Client: The target is an Lrp/AsnC family transcriptional regulator from Propioniciclava soli.

Target sequence: MESTDQQILSLLARDGRMSFTDIGKATGLSTSAAQQRVRRLEQRGVITGYRAVVDAEALDRMLTAFVSLHVPNPGDDEDIPAKLAPIEGIVSCYSVAGRYSYLLKVQVESPKDLERLLQEVGQAASVSTETTLVLSVPYADRPLV

Starting minibinder: SNYIGMSFAEVLAMALRLARESDDPDAQLIVRYVPGDDNARMEIIDIDRGVTYIFSMRPDYEDGERRFFVVDFRVIN

The predicted pose of the binder on its target:
Amino acid sequence: MESTDQQILSLLARDGRMSFTDIGKATGLSTSAAQQRVRRLEQRGVITGYRAVVDAEALDRMLTAFVSLHVPNPGDDEDIPAKLAPIEGIVSCYSVAGRYSYLLKVQVESPKDLERLLQEVGQAASVSTETTLVLSVPYADRPLV
Amino acid sequence: SNYIGMSFAEVLAMALRLARESDDPDAQLIVRYVPGDDNARMEIIDIDRGVTYIFSMRPDYEDGERRFFVVDFRVIN
Repeated sequence: MESTDQQILSLLARDGRMSFTDIGKATGLSTSAAQQRVRRLEQRGVITGYRAVVDAEALDRMLTAFVSLHVPNPGDDEDIPAKLAPIEGIVSCYSVAGRYSYLLKVQVESPKDLERLLQEVGQAASVSTETTLVLSVPYADRPLV
Repeated sequence: SNYIGMSFAEVLAMALRLARESDDPDAQLIVRYVPGDDNARMEIIDIDRGVTYIFSMRPDYEDGERRFFVVDFRVIN
């Protein structure tokens, strides 16, 4: 990847609303050249999307947890991500190595909502769970570049 | 320290309060939950204190919703 492309990615990772003019100023490109570079990064799938980063507290999602799934019958772990996708509060699903099949990051409003989520996961996927409760978040989702 | 009759949510809220009152920056709290139709098992593992709570739970109704409540417990130090 070219040095200028890395610089563009770093700028957009910190400010996804940065104008092509400002990107050009920061990188030494014209506005049109900056636009072409960004469009190319999007077309190639290097930039996969843009999203607002939202404070979970503002949404009353005060409780964060990581949920490990134990699938009791090997071979029954197909389609688990699809079965879990409709469940409100699951923000990430990871297929992991080790004694568990999947790891979920969840953000819910309360212990009562966590109970509901765990029951829904257990019912949908026929799994038992092990949950690590997050007590505080010193930082999260820092830019890759 | 009688946990009989507490709901899942009440047990979890208690565990969160205890963990947050800890002065240990490495405090860890693990909840294991095994669902079932007529029974459920909830384990709370307080790593810093070296204590494991094991709750046997059965369904009942609260406010028209089916929820699980502690019917027996065991504490391992």

Consultant: Every structure and binding outcome here comes from computation, not experiment.

Client: What does I47T do to the binder?

Consultant: Predicted affinity is essentially unchanged. Neither isoleucine nor threonine at this second-strand position makes lasting contact with the target. The starting design remains the parent.

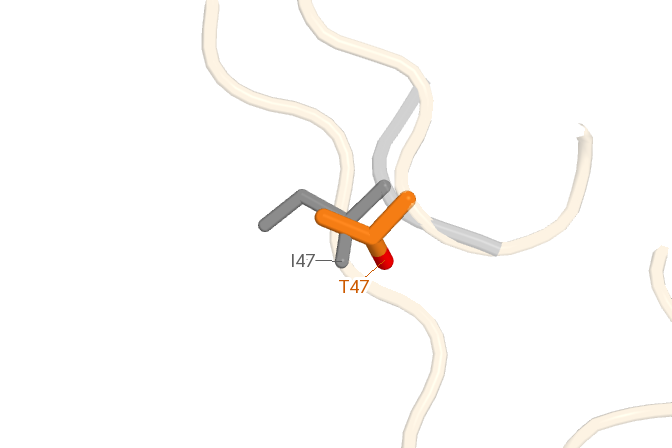
I47T, with the old side chain gray and the new one orange; target residues, blue in close-ups, are too distant to appear. Here and below, any dashes link polar atoms that lie close in one sampled model; the description keeps to bonds found in a majority of the models.

Client: And Y33P?

Consultant: The modelled interface deteriorates sharply, with no reliable bound arrangement. Y33, in the binder's first strand, lies against the target's L118 and Q119 and forms a backbone hydrogen bond with its T129. Proline lacks both the aromatic ring and the backbone NH, so it probably disrupts packing and strand pairing together.

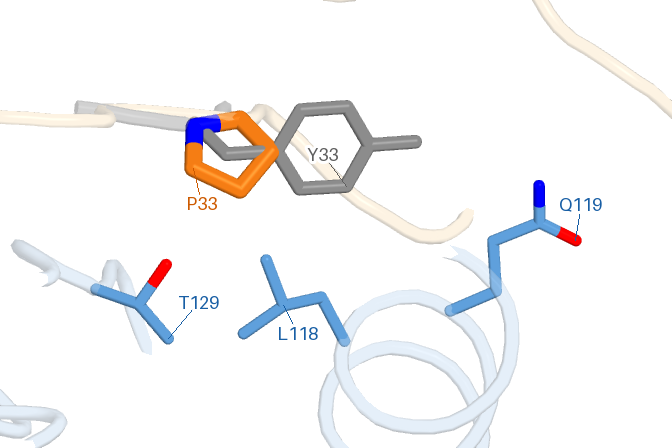
Y33P beside the target's L118, Q119 and T129.

Client: What about A9S/R32L/R67E?

Consultant: It ranks far lower and cannot be placed on the target with confidence. In the parent, helical A9 touches the target's P111 and K112, R32 rests on its E130, and R67 forms a salt bridge with its E115. Losing positive charge beside both glutamates, and adding negative charge beside one, may be responsible, but the swaps cannot be separated.

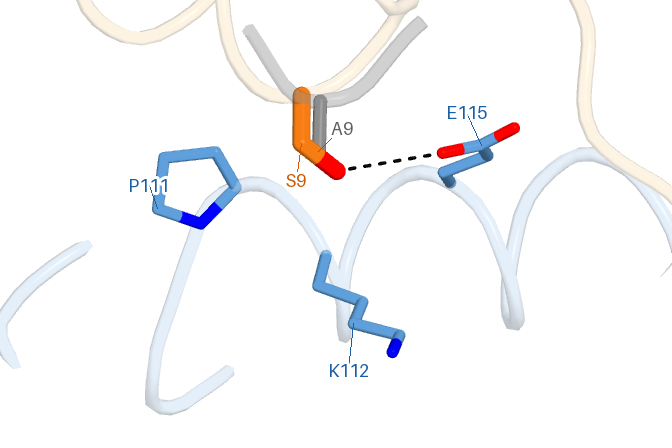
A9S near the target's P111, K112 and E115.

Client: How does A40Q fare?

Consultant: Predicted affinity rises substantially, making this the new parent. The loop alanine had no lasting contact, while glutamine just grazes the target's Q119. On the binder's helix, F8 now reaches Q119 too, and A9 and L12 reach the target's E115. A shift in how the binder sits may matter more than the glutamine's own faint contact.

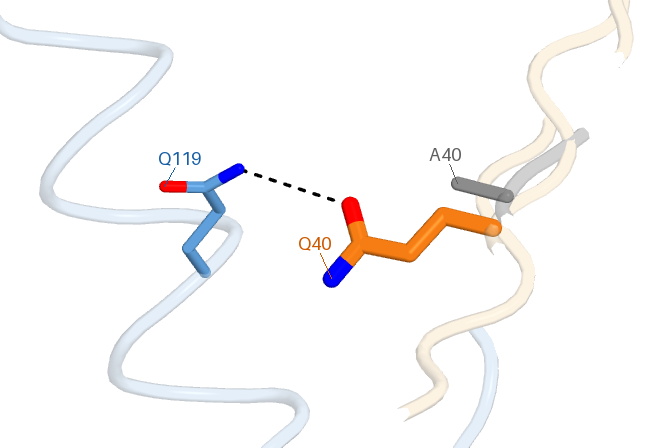
A40Q beside the target's Q119.

Client: What happens with A19E?

Consultant: This swap is expected to reduce affinity greatly. Glutamate lies against the target's L135, as alanine did, but the helix loses its newly gained contacts with E115 and Q119. A larger, charged side chain probably sits poorly against that hydrophobic leucine.

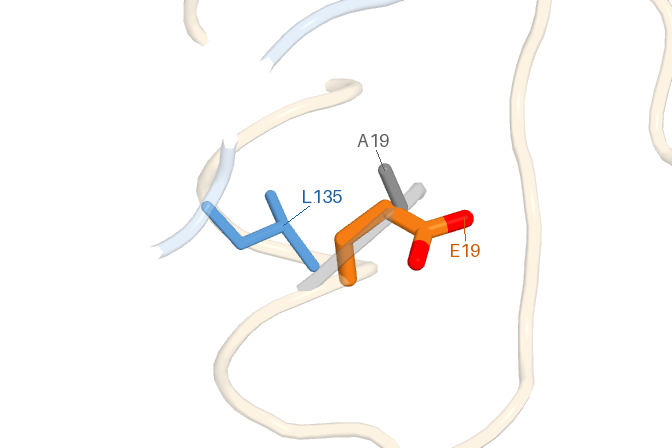
A19E against the target's L135.

Client: And V34T/R66L/R67S?

Consultant: The design ranks lower. Binder position 34 skims the target's S128 either way, and position 66 has no lasting contact. S67 replaces the salt bridge to the target's E115 with a hydrogen bond, and the binder's A9 loses touch with E115. Weaker charge pairing could contribute, though no swap is isolated.

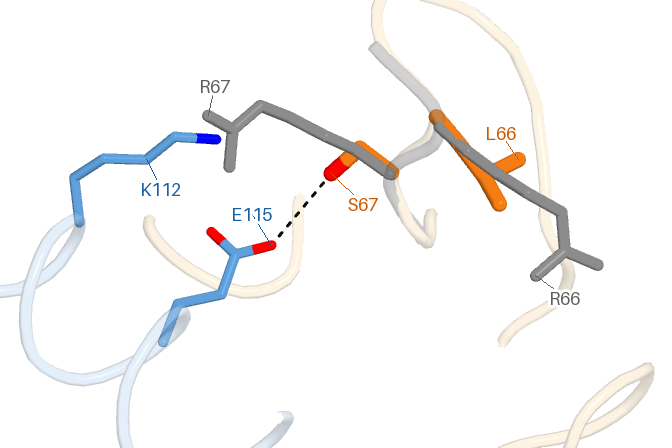
R67S and R66L, with the target's K112 and E115.

Client: What does V34T/D46Y/V51I give?

Consultant: The modelled interface improves, and these swaps join A40Q in the parent. T34 still only brushes the target's S128, while strand positions 46 and 51 stay clear of the target. Elsewhere, the binder's L29 gains a backbone hydrogen bond to the target's L133, L12 packs against L133, and R20 reaches L135, although F8 and A9 shed some contacts. The effect looks indirect, and no single swap can take the credit.

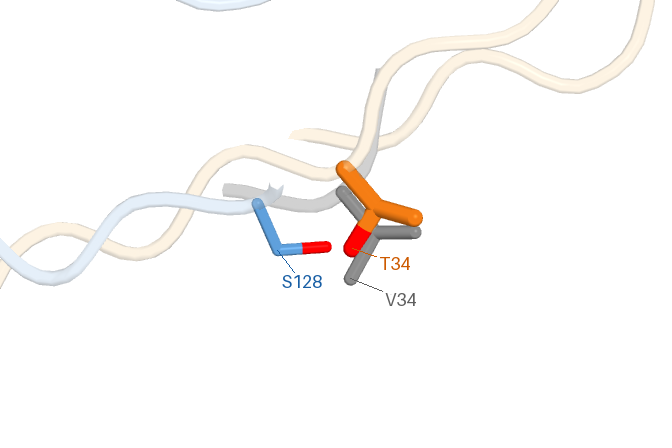
V34T beside the target's S128.

Client: How about M6R/Q40A/Y46D?

Consultant: Predicted affinity falls steeply. Binder positions 6 and 46 have no lasting target contact before or after, and A40 gives up light contact with the target's Q119 and Q123. The binder's R20, V31 and Y33 lose packing against L135, L118 and G122, respectively. The new charges might disturb the binder's fold or placement, but direct contacts explain little.

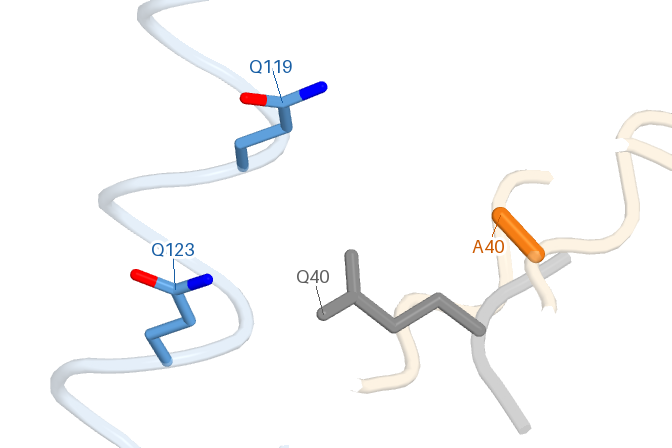
Q40A near the target's Q119 and Q123.

Client: What comes of L29I?

Consultant: It ranks about level, so the parent stays. Isoleucine preserves both the packing and the backbone hydrogen bond with the target's L133, as suits a similar hydrophobic residue in a strand.

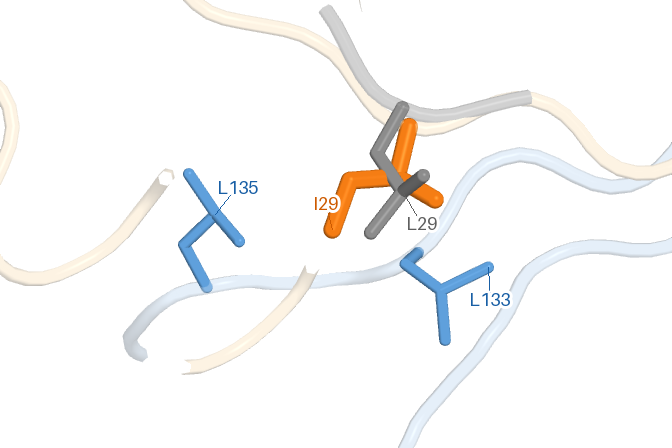
L29I with the target's L133 and L135.

Client: And I30Y?

Consultant: Little changes in predicted affinity, and the swap is not kept. Tyrosine rests on the target's E130 as isoleucine did, suggesting room for a ring but no reward for it.

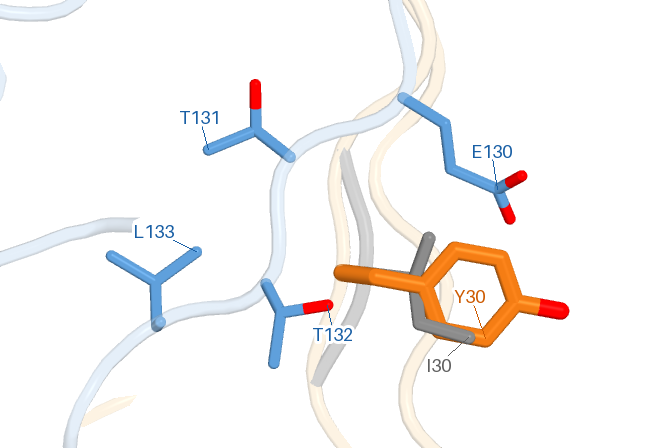
I30Y alongside the target's E130, T131, T132 and L133.

Client: What about A27V/Q40A/R66K?

Consultant: The modelled interface holds steady, leaving the parent in place. V27, in a binder loop, newly grazes the target's L135. K66 keeps the backbone hydrogen bond that R66 makes to the target's Q119 in this parent, but loses the packing. A40 again drops its light contacts, so Q40 appears dispensable here, and its removal alone is unlikely to explain the fall with M6R/Q40A/Y46D.

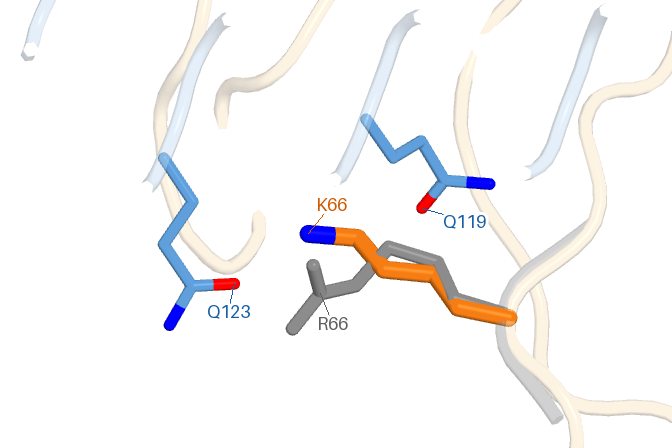
R66K near the target's Q119 and Q123.

Client: How does I30V/Q40R/R66L compare?

Consultant: It ranks alongside the parent without replacing it. V30 still lies on the target's E130, and R40 skims its Q119. L66 also keeps the hydrogen bond to Q119, which uses the binder's backbone and so needs no particular side chain.

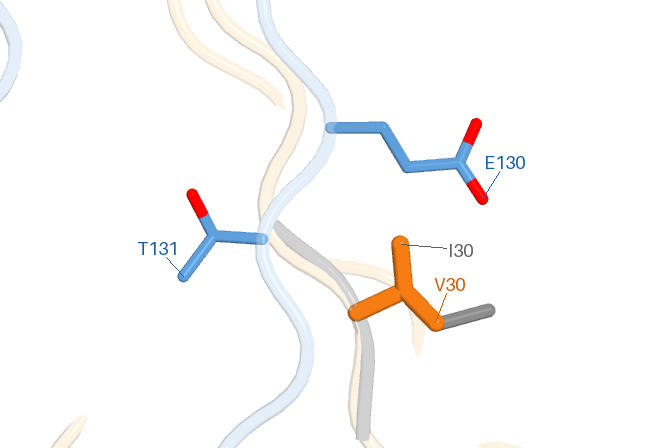
I30V beside the target's E130 and T131.

Client: And T34V/P35Q/R67H?

Consultant: No real change in affinity is expected, so the parent stands. V34 brushes the target's S128 much as threonine did, hinting that V34T contributed little earlier. Loop residue P35 lay against the target's G122, V127 and S128; glutamine touches S126 and V127 and forms a backbone hydrogen bond to S128. H67 trades the salt bridge with the target's E115 for a hydrogen bond and packing. The new polar contacts may offset the losses.

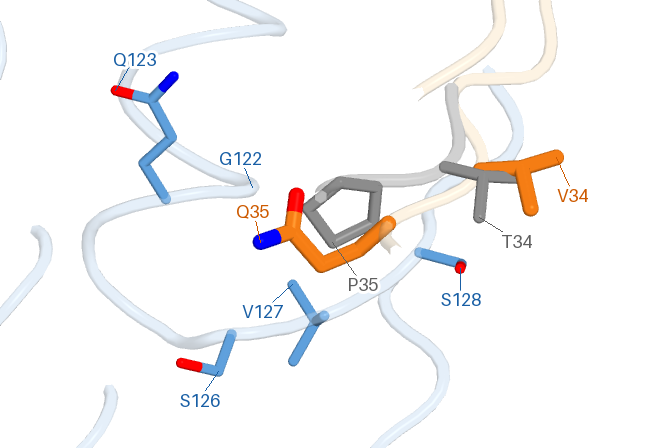
P35Q and T34V near the target's G122, S126, V127 and S128.

Client: What does L29S/I30R/Q40L do?

Consultant: Predicted affinity stays about the same, and nothing is carried forward. S29 loses packing against the target's L133 but keeps the backbone hydrogen bond, suggesting that strand pairing matters more than this side chain. R30 only grazes the target's E130, T131 and L133, forming no salt bridge, and L40 makes no lasting contact.

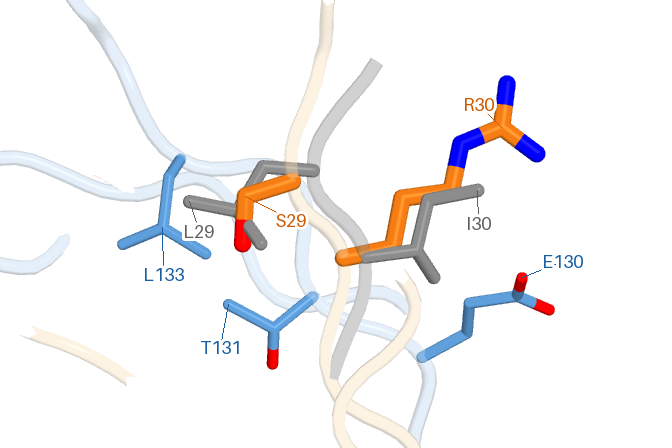
L29S and I30R with the target's E130, T131 and L133.

Client: How about A9I/T34M/R66Q?

Consultant: The ranking hardly moves, and the parent is retained. I9 reaches the target's K112 as well as P111, M34 skims its S128, and Q66 hydrogen bonds to its Q119. The binder's L12, R20 and Y33 each lose some packing, which may cancel any benefit of the larger residue at position 9.

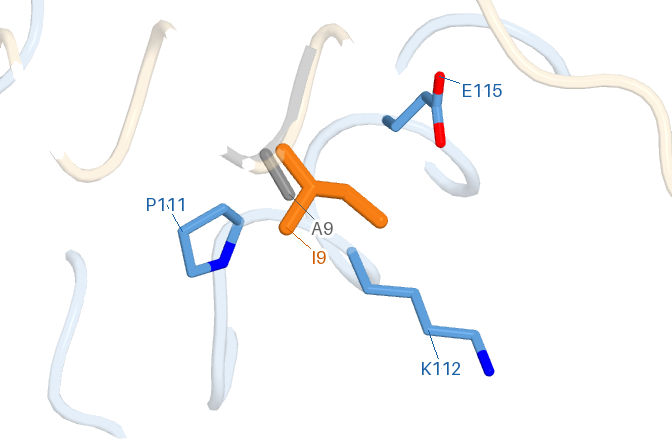
A9I near the target's P111, K112 and E115.

Client: And A13E/G64D/R67S?

Consultant: The modelled interface is about as good as the parent's, and the swaps are not kept. Helical E13 lies more fully against the target's P111 than alanine did, while loop position 64 stays out of contact. S67 gives up the salt bridge to the target's E115 and hydrogen bonds to its K112. That bridge therefore seems replaceable in this setting, leaving the earlier decline with V34T/R66L/R67S unresolved.

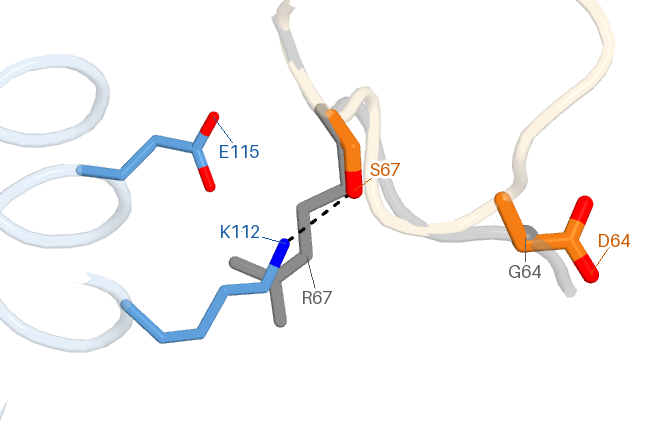
R67S and G64D, with the target's K112 and E115.

Client: Which design comes out best?

Consultant: The one carrying V34T/A40Q/D46Y/V51I. It ranks far higher than the start, with a confidently predicted interface.

Its sequence: SNYIGMSFAEVLAMALRLARESDDPDAQLIVRYTPGDDNQRMEIIYIDRGITYIFSMRPDYEDGERRFFVVDFRVIN

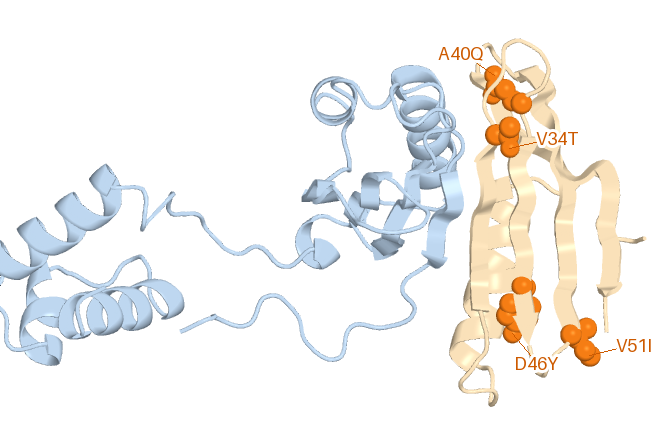
The final complex, with the target pale blue, the binder pale orange and side chains that differ from the start as orange spheres.

Client: What does this target want from a binder?

Consultant: The predictions favor a strand that pairs with the target's own, through backbone hydrogen bonds from binder positions 29, 31 and 33 to L133, T131 and T129. V31 and Y33 also cover the target's L118, and the tyrosine hydrogen bonds to its Q123. Alongside, the best design offers a largely hydrophobic helix face: F8 on the target's E115, A9 and L12 on P111, L12 and L16 on L133, and a small A19 on L135.

Around that core, the binder's R32 and R67 pair with the target's E130 and E115, though histidine or serine can serve at 67. Binder positions 29, 30, 34 and 66 accept varied side chains. Q40 brings a large predicted gain at first but appears replaceable later, and Y46 and I51 are worth keeping together, since their effects are not separated.

The predictions argue against proline at binder position 33 and glutamate at 19. Less certainly, because they come only in combinations, they caution against stripping positive charge from both 32 and 67, or adding charge at 6 and 46.